User: How does this minibinder sit on its target, a BTB/POZ domain-containing protein from Cordyceps militaris?

Target: MSTTPTTMFIAIMTVAVADDSADQRASQFHASFRCFEYLYTGDYSSSPSSALADMGIPDDNALMRHVRVYQTARFLGVPHLMQLATEKLAALVDSEPLDGRFLDVIRAVYHPAYAPPHAACLMRETVVELAVAYSDDMGPALQELLQERSVAFDAARFESDLMQCQCFLGAR

Starting design: MSKKEKILEKAVKIFKKLFRAFENGDEEEIEKQKEKLKKLFEEAAEDSDDPLIKRGFRRFMLIVDLFAEAAKR

Predicted structure:
């Protein structure tokens, strides 16, 4: 997505800085600082550095930090940062088998506002591949997730993507 | 202290003051720190030859403006 009309860009960013909880605003401040770190140094730290710790601002859990960096990087138009956030998420999931936190990642990434409805989303592709790779350990939890009914979670899109990925990986 | 360390230290200070200003609804302080942050982004962008990085800093300034506008609600 190379060019966004001014009205659409404003609407997307209003959702990103929207309302209701001080925790959401605080998490966005951390994600914004990580984006600054990347733009200036070429990398960002997922864990608190002494600089971030001195902000005194609550942060996301370790997985969600990368999910929010990806979303912010899309708004900035920095595809290498989007890719880096996806890689850091995948590495963390591979090193720490996570049940409930990973399910929260799936819910967040498949929120309808996380990506434009007709655009490819590398984070969704990665999350689905991880869900398939760990399906033996997470099968019952994933089945419960697919039964959720919420306007904040596109379960139908997640199920479709999951089935498509399983078809490709199962053929091997 | 290296230029890199100075810029990162300035960024931390500005982000912290900006967060407090948003929490307090202090519109004057929000505008003050917003302008400092824009100047810091301009300085940081000059250290890069990558046009995508420079564009990233320019778009980041737009996000800062949106944050400041949202705080007025």
């Amino acid at each position: 997505m190379s060019t966004t009309p001014t009205t659409m860009f404003i609407a997307i960013m209003t959702v990103a800085v929207a309302d209701d909880s001080a925790d959401q605003r605080a998490s966005q401040f951390h994600a914004s600082f990580r984006c600054f770190e990347y733009l200036y140094t070429g990398d960002y730290s997922s864990s608190p550095s002494s600089a971030l710790a001195d902000m005194g601002i609550p942060d996301d859990n370790a997985l969600m930090r990368h999910v929010r960096v990806y979303q912010t990087a899309r708004f900035l138009g920095v595809p290498h940062l989007m890719q880096l956030a996806t890689e850091k998420l995948a590495a963390l999931v591979d090193s720490e088998p996570l049940d409930g936190r990973f399910l929260d990642v799936i819910r967040a990434v498949y929120h309808p506002a996380y990506a434009p409805p007709h655009a490819a989303c590398l984070m969704r592709e990665t999350v689905v591949e991880l869900a398939v790779a760990y399906s033996d350990d997470m099968g019952p939890a994933l089945q419960e997730l697919l039964q959720e009914r919420s306007v904040a979670f596109d379960a139908a899109r997640f199920e479709s993507d999951l089935m498509q990925c399983q078809c490709f990986l199962g053929a091997r | 202290m290296s230029k890199k360390e100075k810029i990162l230290e300035k960024a931390v200070k500005i982000f912290k003051k900006l967060f407090r200003a948003f929490e307090n609804g202090d519109e004057e302080e929000i505008e003050k720190q917003k302008e400092k942050l824009k100047k810091l982004f301009e300085e940081a962008a000059e250290d890069s030859d990558d046009p995508l990085i420079k564009r990233g800093f320019r778009r980041f300034m737009l996000i800062v403006d949106l944050f400041a506008e949202a705080a007025k609600r």

Model: Its first and third helices lie against a largely helical, hydrophobic surface. Binder Phe15, Phe19, Phe57 and Phe60 cover a patch around target Phe29, Phe33 and Phe36, while the second helix reaches target Phe36 and Tyr40. The structures and all shifts in binding discussed here come from computation, not experiment.

User: Binder Glu23 forms a salt bridge with target Arg25. Should I expect glutamate 23 to lysine to boost binding?

Model: No, expect a decline. Lysine finds no steady partner, and probably suffers from putting a positive charge near the arginine. The starting design remains the current lead.

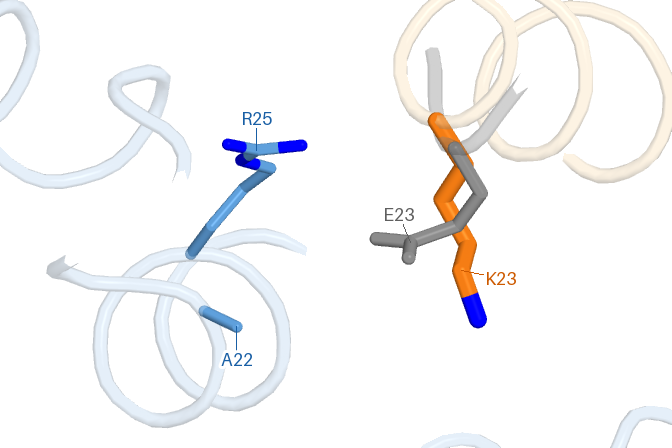
Glutamate 23 to lysine, with the old side chain in gray, the new one in orange, and target Ala22 and Arg25 in blue. Here and below, any dashes link polar atoms that lie close in one sampled model; the text counts only contacts that most of the models share.

User: Binder Ala44 rests against target Tyr40. Is binding better with alanine 44 to leucine?

Model: No, it is predicted to be about the same, so alanine stays. Leucine also reaches target Phe36, but binder Asp47 loses its hydrogen bond and packing with target Tyr40, which may cancel the gain.

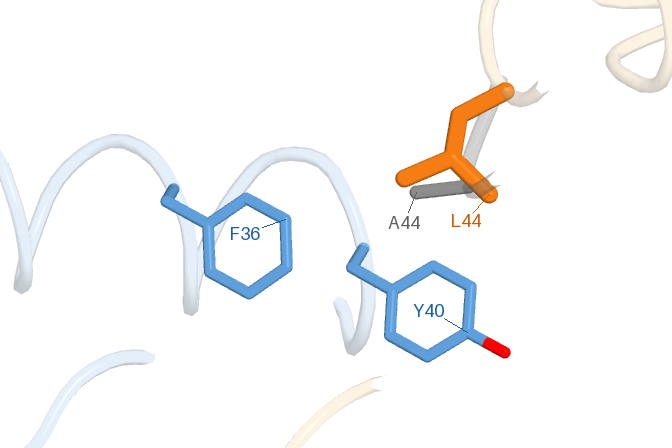
Alanine 44 to leucine, beside target Phe36 and Tyr40.

User: Binder Phe67 touches target Val17, Gln28 and Phe29. How does phenylalanine 67 to isoleucine, plus alanine 44 to isoleucine beside target Tyr40, stack up against the current lead?

Model: Far behind it in predicted binding. Binder Ile44 makes the same trade as leucine, while Ile67 only grazes target Gln28. Losing the ring is the likelier cause, though the trial does not separate the replacements.

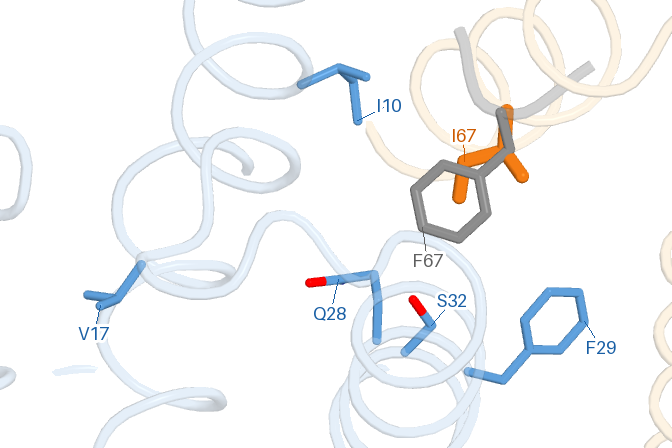
Phenylalanine 67 to isoleucine, near target Val17, Gln28 and Phe29.

User: Binder Phe60 nestles among target Ser32, Cys35, Phe36 and Leu76. Summarise the consequence of phenylalanine 60 to alanine.

Model: Reduced binding is predicted. Alanine keeps only target Phe36, probably leaving a hydrophobic hollow unfilled.

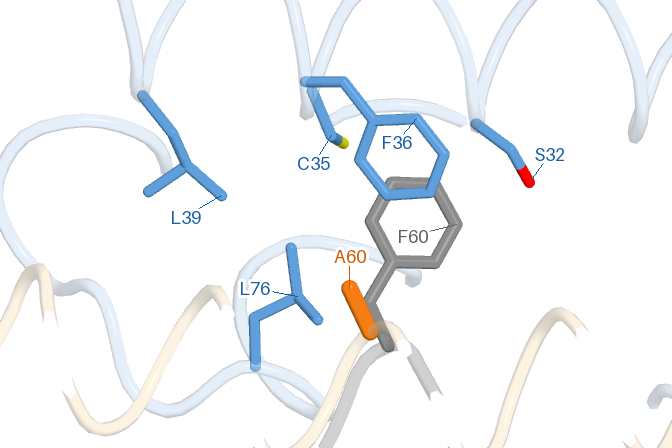
Phenylalanine 60 to alanine, among target Ser32, Cys35, Phe36 and Leu76.

User: Binder Phe19 lies against target Ala26, Phe29 and Ile57. Should I expect a boost from phenylalanine 19 to tyrosine?

Model: No, expect little change. Tyrosine keeps those partners, suggesting that the ring does the work and the hydroxyl adds little.

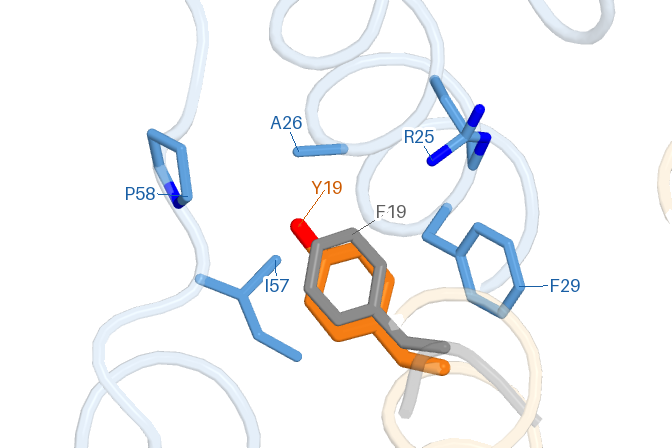
Phenylalanine 19 to tyrosine, with target Ala26, Phe29 and Ile57.

User: Binder Leu18 touches target Phe29, and binder Ala44 meets target Tyr40. Is binding better with leucine 18 to methionine and alanine 44 to aspartate?

Model: No, it is predicted to be far worse. Methionine has no lasting contact. Aspartate stays against target Tyr40, but binder Asp47 loses its hold there. A charge beside aromatic surface may be costly, although either replacement could contribute.

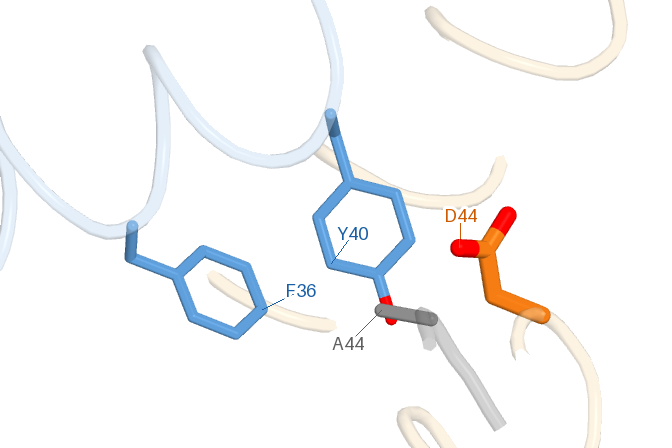
Alanine 44 to aspartate, beside target Phe36 and Tyr40.

User: Binder Arg59 leans on target Leu76. How does arginine 59 to alanine compare with the current lead?

Model: Its modelled binding falls far behind. Alanine still touches that leucine, so the contacts do not explain the drop.

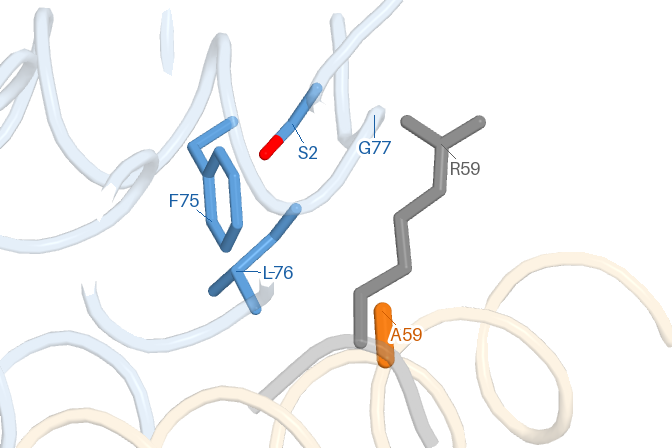
Arginine 59 to alanine, near target Phe75, Leu76 and Gly77.

User: Back at binder Phe19, against target Ala26, Phe29 and Ile57, what does phenylalanine 19 to leucine do?

Model: It greatly reduces predicted binding. Leucine retains target Phe29 and Ile57 but loses Ala26. Since tyrosine is tolerated, this site seems to need an aromatic ring's reach and flat face.

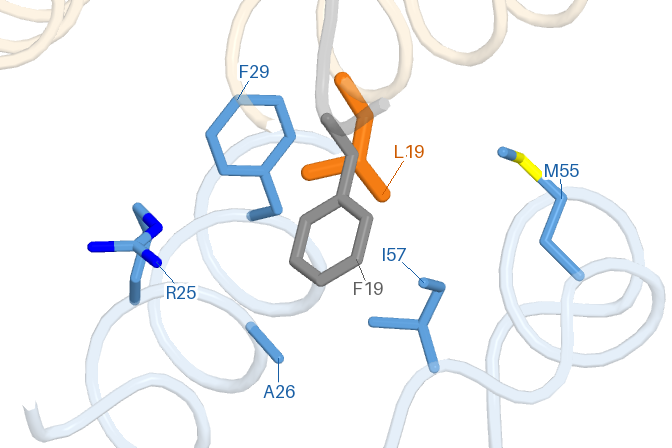
Phenylalanine 19 to leucine, with target Ala26, Phe29 and Ile57.

User: Binder Val12 contacts target Phe33 and Ala51, while binder Ala70 just brushes target Val17. Should I expect valine 12 to alanine with alanine 70 to glutamate to boost binding?

Model: Yes, a boost is predicted, and this pair is carried forward in the current lead. Binder Ala12 keeps valine's partners, Glu70 has no steady contact, and Leu8 gains target Glu37. A smaller side chain might help the helix settle, or glutamate might improve the charge balance, but neither replacement can be credited alone.

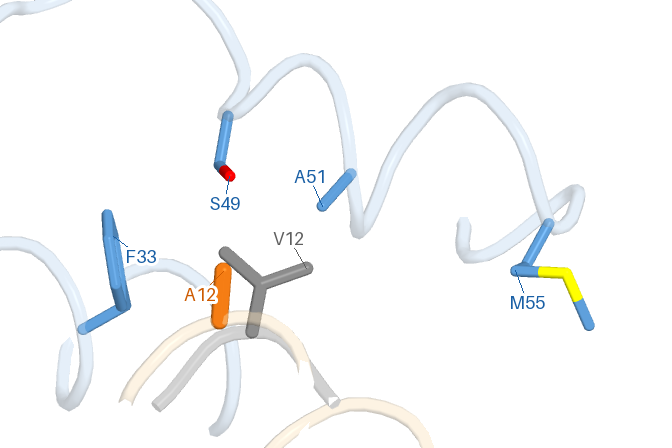
Valine 12 to alanine, beside target Phe33 and Ala51.

User: Binder Arg20 skims target Met55 and Gly56, and binder Arg59 meets target Leu76. Is binding better with arginine 20 to phenylalanine and arginine 59 to lysine?

Model: No, computed binding is about the same, and neither is kept. Phenylalanine reaches target Ile57, and lysine holds target Leu76. Given the result with alanine, length or positive charge may matter at binder position 59.

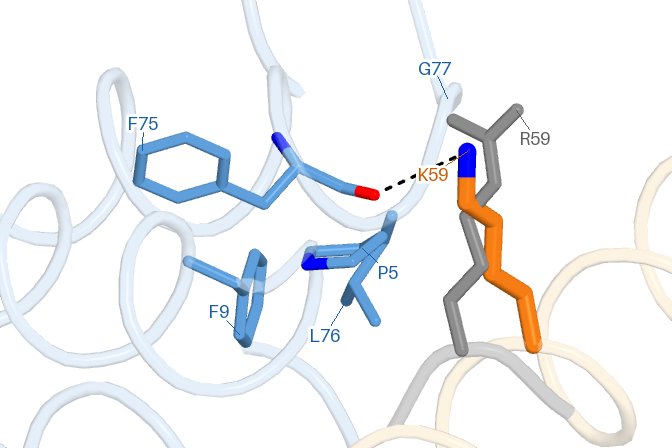
Arginine 59 to lysine, near target Phe75, Leu76 and Gly77.

User: Binder Lys16 and Leu18 touch target Met55 and Phe29, respectively. How does lysine 16 to arginine with leucine 18 to tyrosine stack up?

Model: Roughly level with the current lead in the predictions. Each keeps its partner, so the extra bulk apparently buys little.

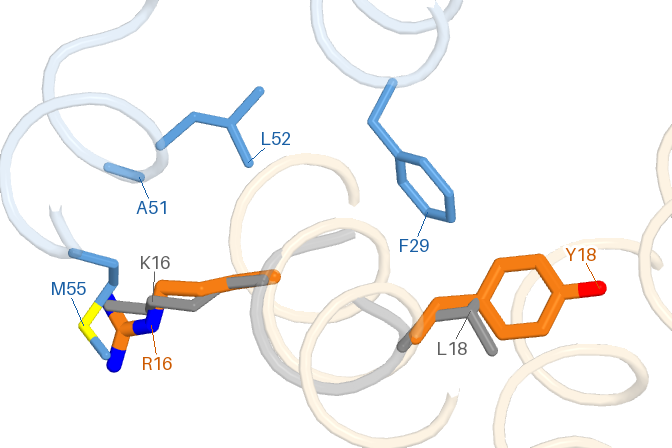
Lysine 16 to arginine and leucine 18 to tyrosine, with target Phe29 and Met55.

User: Binder Ile7 touches target Phe36 and Tyr40, and binder Phe60 now contacts target Ser32, Cys35, Phe36, Leu39 and Leu76. Summarise the effect of isoleucine 7 to alanine with phenylalanine 60 to methionine.

Model: Predicted binding is essentially unaltered. Alanine keeps target Tyr40, and methionine keeps target Ser32 and Leu76. Methionine may fill enough of the hollow, and new contacts from binder Arg59 and Leu62 to target Phe75 may offset the losses.

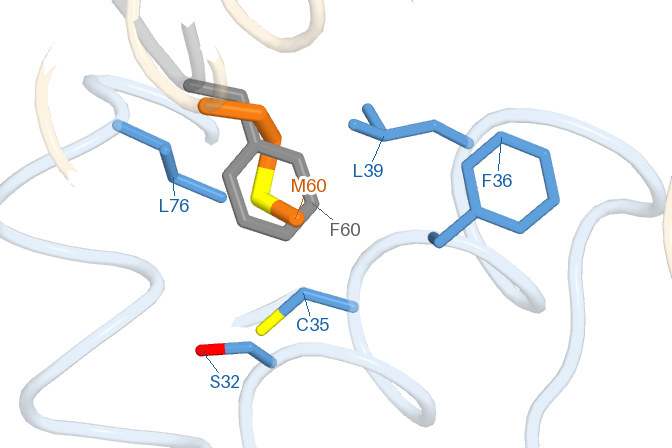
Phenylalanine 60 to methionine, among target Ser32, Phe36 and Leu76.

User: Binder Phe41 meets target Phe36, and binder Phe57 meets target Phe36, Leu39 and Tyr40. Should I expect a boost from phenylalanine 41 to tyrosine with phenylalanine 57 to tyrosine?

Model: No, expect a steep decline. Both still touch target Phe36, and binder Tyr57 keeps target Leu39 but trades packing on target Tyr40 for a hydrogen bond to its backbone. Burying one or both hydroxyls may cost more than that bond repays.

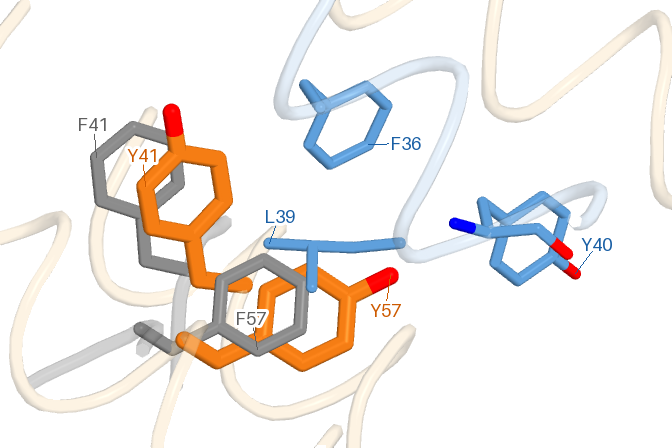
Phenylalanine 41 to tyrosine and phenylalanine 57 to tyrosine, with target Phe36, Leu39 and Tyr40.

User: Binder Lys16 rests on target Met55, and binder Phe60 fills the hollow by target Phe36 and Leu76. Is binding better with lysine 16 to isoleucine and phenylalanine 60 to aspartate?

Model: No, it is predicted to be worse. The binder shifts position, with isoleucine touching target Leu52 and Met55, and aspartate hydrogen bonding to target Thr7 and the backbone of Thr6. The hollow probably disfavors a charge, though this trial does not isolate that effect.

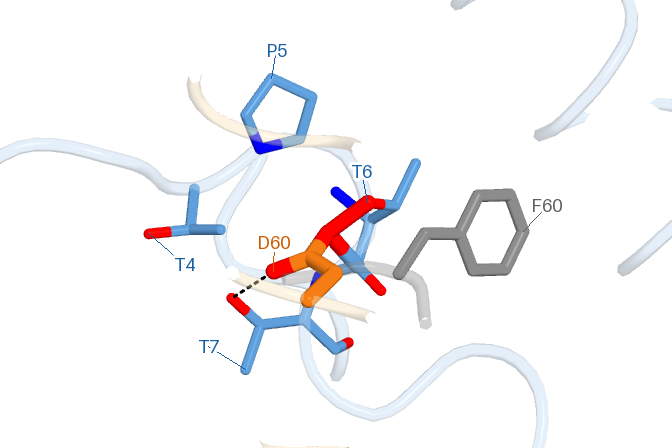
Phenylalanine 60 to aspartate near target Thr6 and Thr7, with the old binder laid onto the new pose.

User: Binder Ala12 touches target Phe33 and Ala51. How does alanine 12 to leucine compare with the current lead?

Model: Roughly level in modelled binding, so alanine stays. Leucine has the same partners, which weakens the idea that small size here explains the earlier gain.

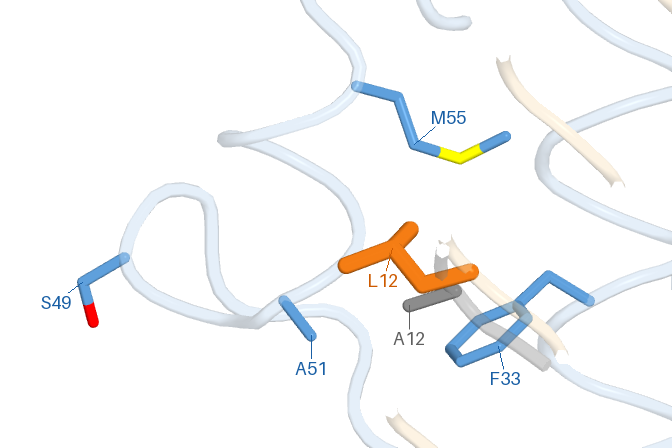
Alanine 12 to leucine, beside target Phe33 and Ala51.

User: Binder Ile63 now lies against target Phe9 and Phe75. Summarise the consequence of isoleucine 63 to methionine.

Model: Enhanced binding is predicted, making this the current lead. Methionine touches target Thr72 and Phe75, while binder Leu66 gains target Phe75 and binder Phe67 gains target Phe9. The longer, unbranched chain probably reaches deeper and lets its neighbors settle.

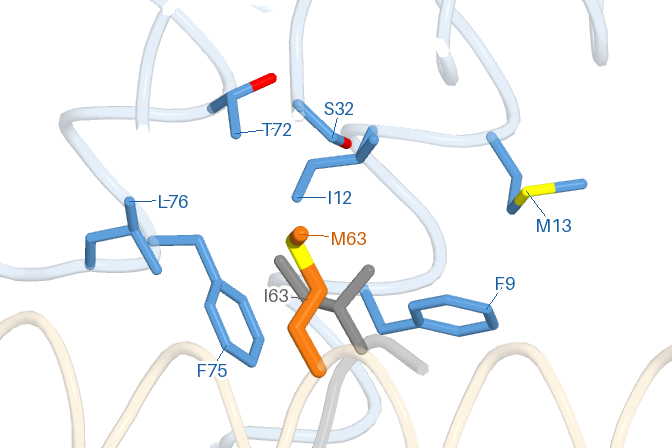
Isoleucine 63 to methionine, among target Phe9, Thr72 and Phe75.

User: Binder Leu18 touches target Phe29, and binder Phe22 touches target Arg25 and Phe29. Should I expect leucine 18 to serine with phenylalanine 22 to leucine to boost binding?

Model: No, expect no real change, and neither is kept. The smaller residues retain those partners, suggesting that bulk is not essential here.

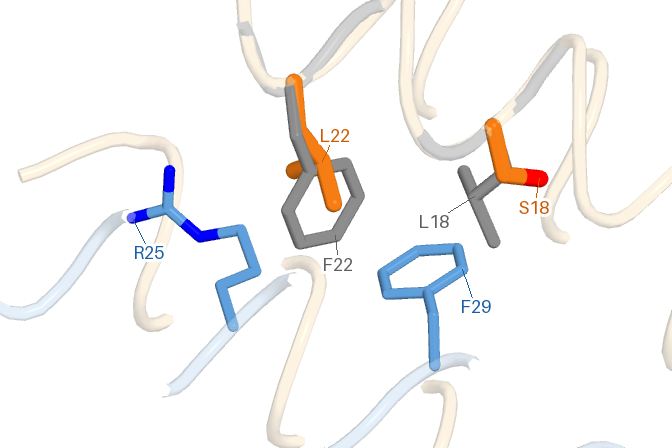
Leucine 18 to serine and phenylalanine 22 to leucine, with target Arg25 and Phe29.

User: Which design comes out best overall?

Model: The one carrying valine 12 to alanine, isoleucine 63 to methionine and alanine 70 to glutamate. It is predicted to bind better than the start, with a confidently modelled interface in which binder Glu70 now touches target Phe9.

Final design: MSKKEKILEKAAKIFKKLFRAFENGDEEEIEKQKEKLKKLFEEAAEDSDDPLIKRGFRRFMLMVDLFAEEAKR

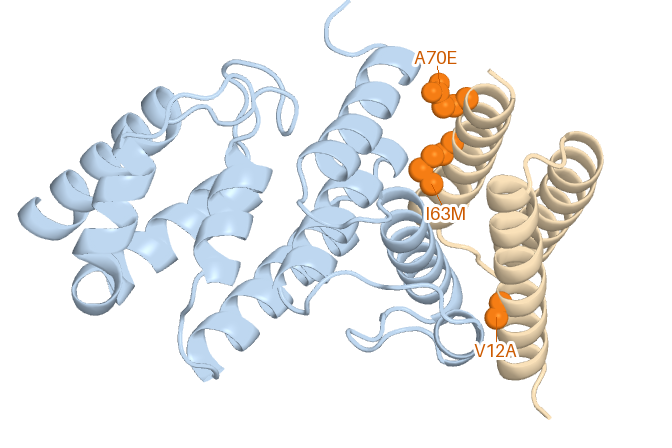
The whole final complex, with the target in pale blue, the binder in pale orange, and side chains that differ from the start as orange spheres.

User: What does this target want from a binder?

Model: The predictions favor broad hydrophobic coverage of target Phe29, Phe33, Phe36, Tyr40, Phe75 and Leu76. On the binder, that means an aromatic ring at 19, a large nonpolar residue at 60, and methionine over isoleucine at 63. Paired trials suggest keeping phenylalanine at 41, 57 and 67, while binder Phe15 is central but untested. They also favor binder Glu23 opposite target Arg25, and a long, positive side chain at binder position 59.

Binder positions 12, 16, 18, 20 and 22 each accept some variation, mostly on evidence from paired replacements. The predictions argue against lysine at 23, leucine at 19 and alanine at 59 or 60. Less certainly, they warn against aspartate at 44 or 60 and against adding hydroxyls to the rings at 41 and 57.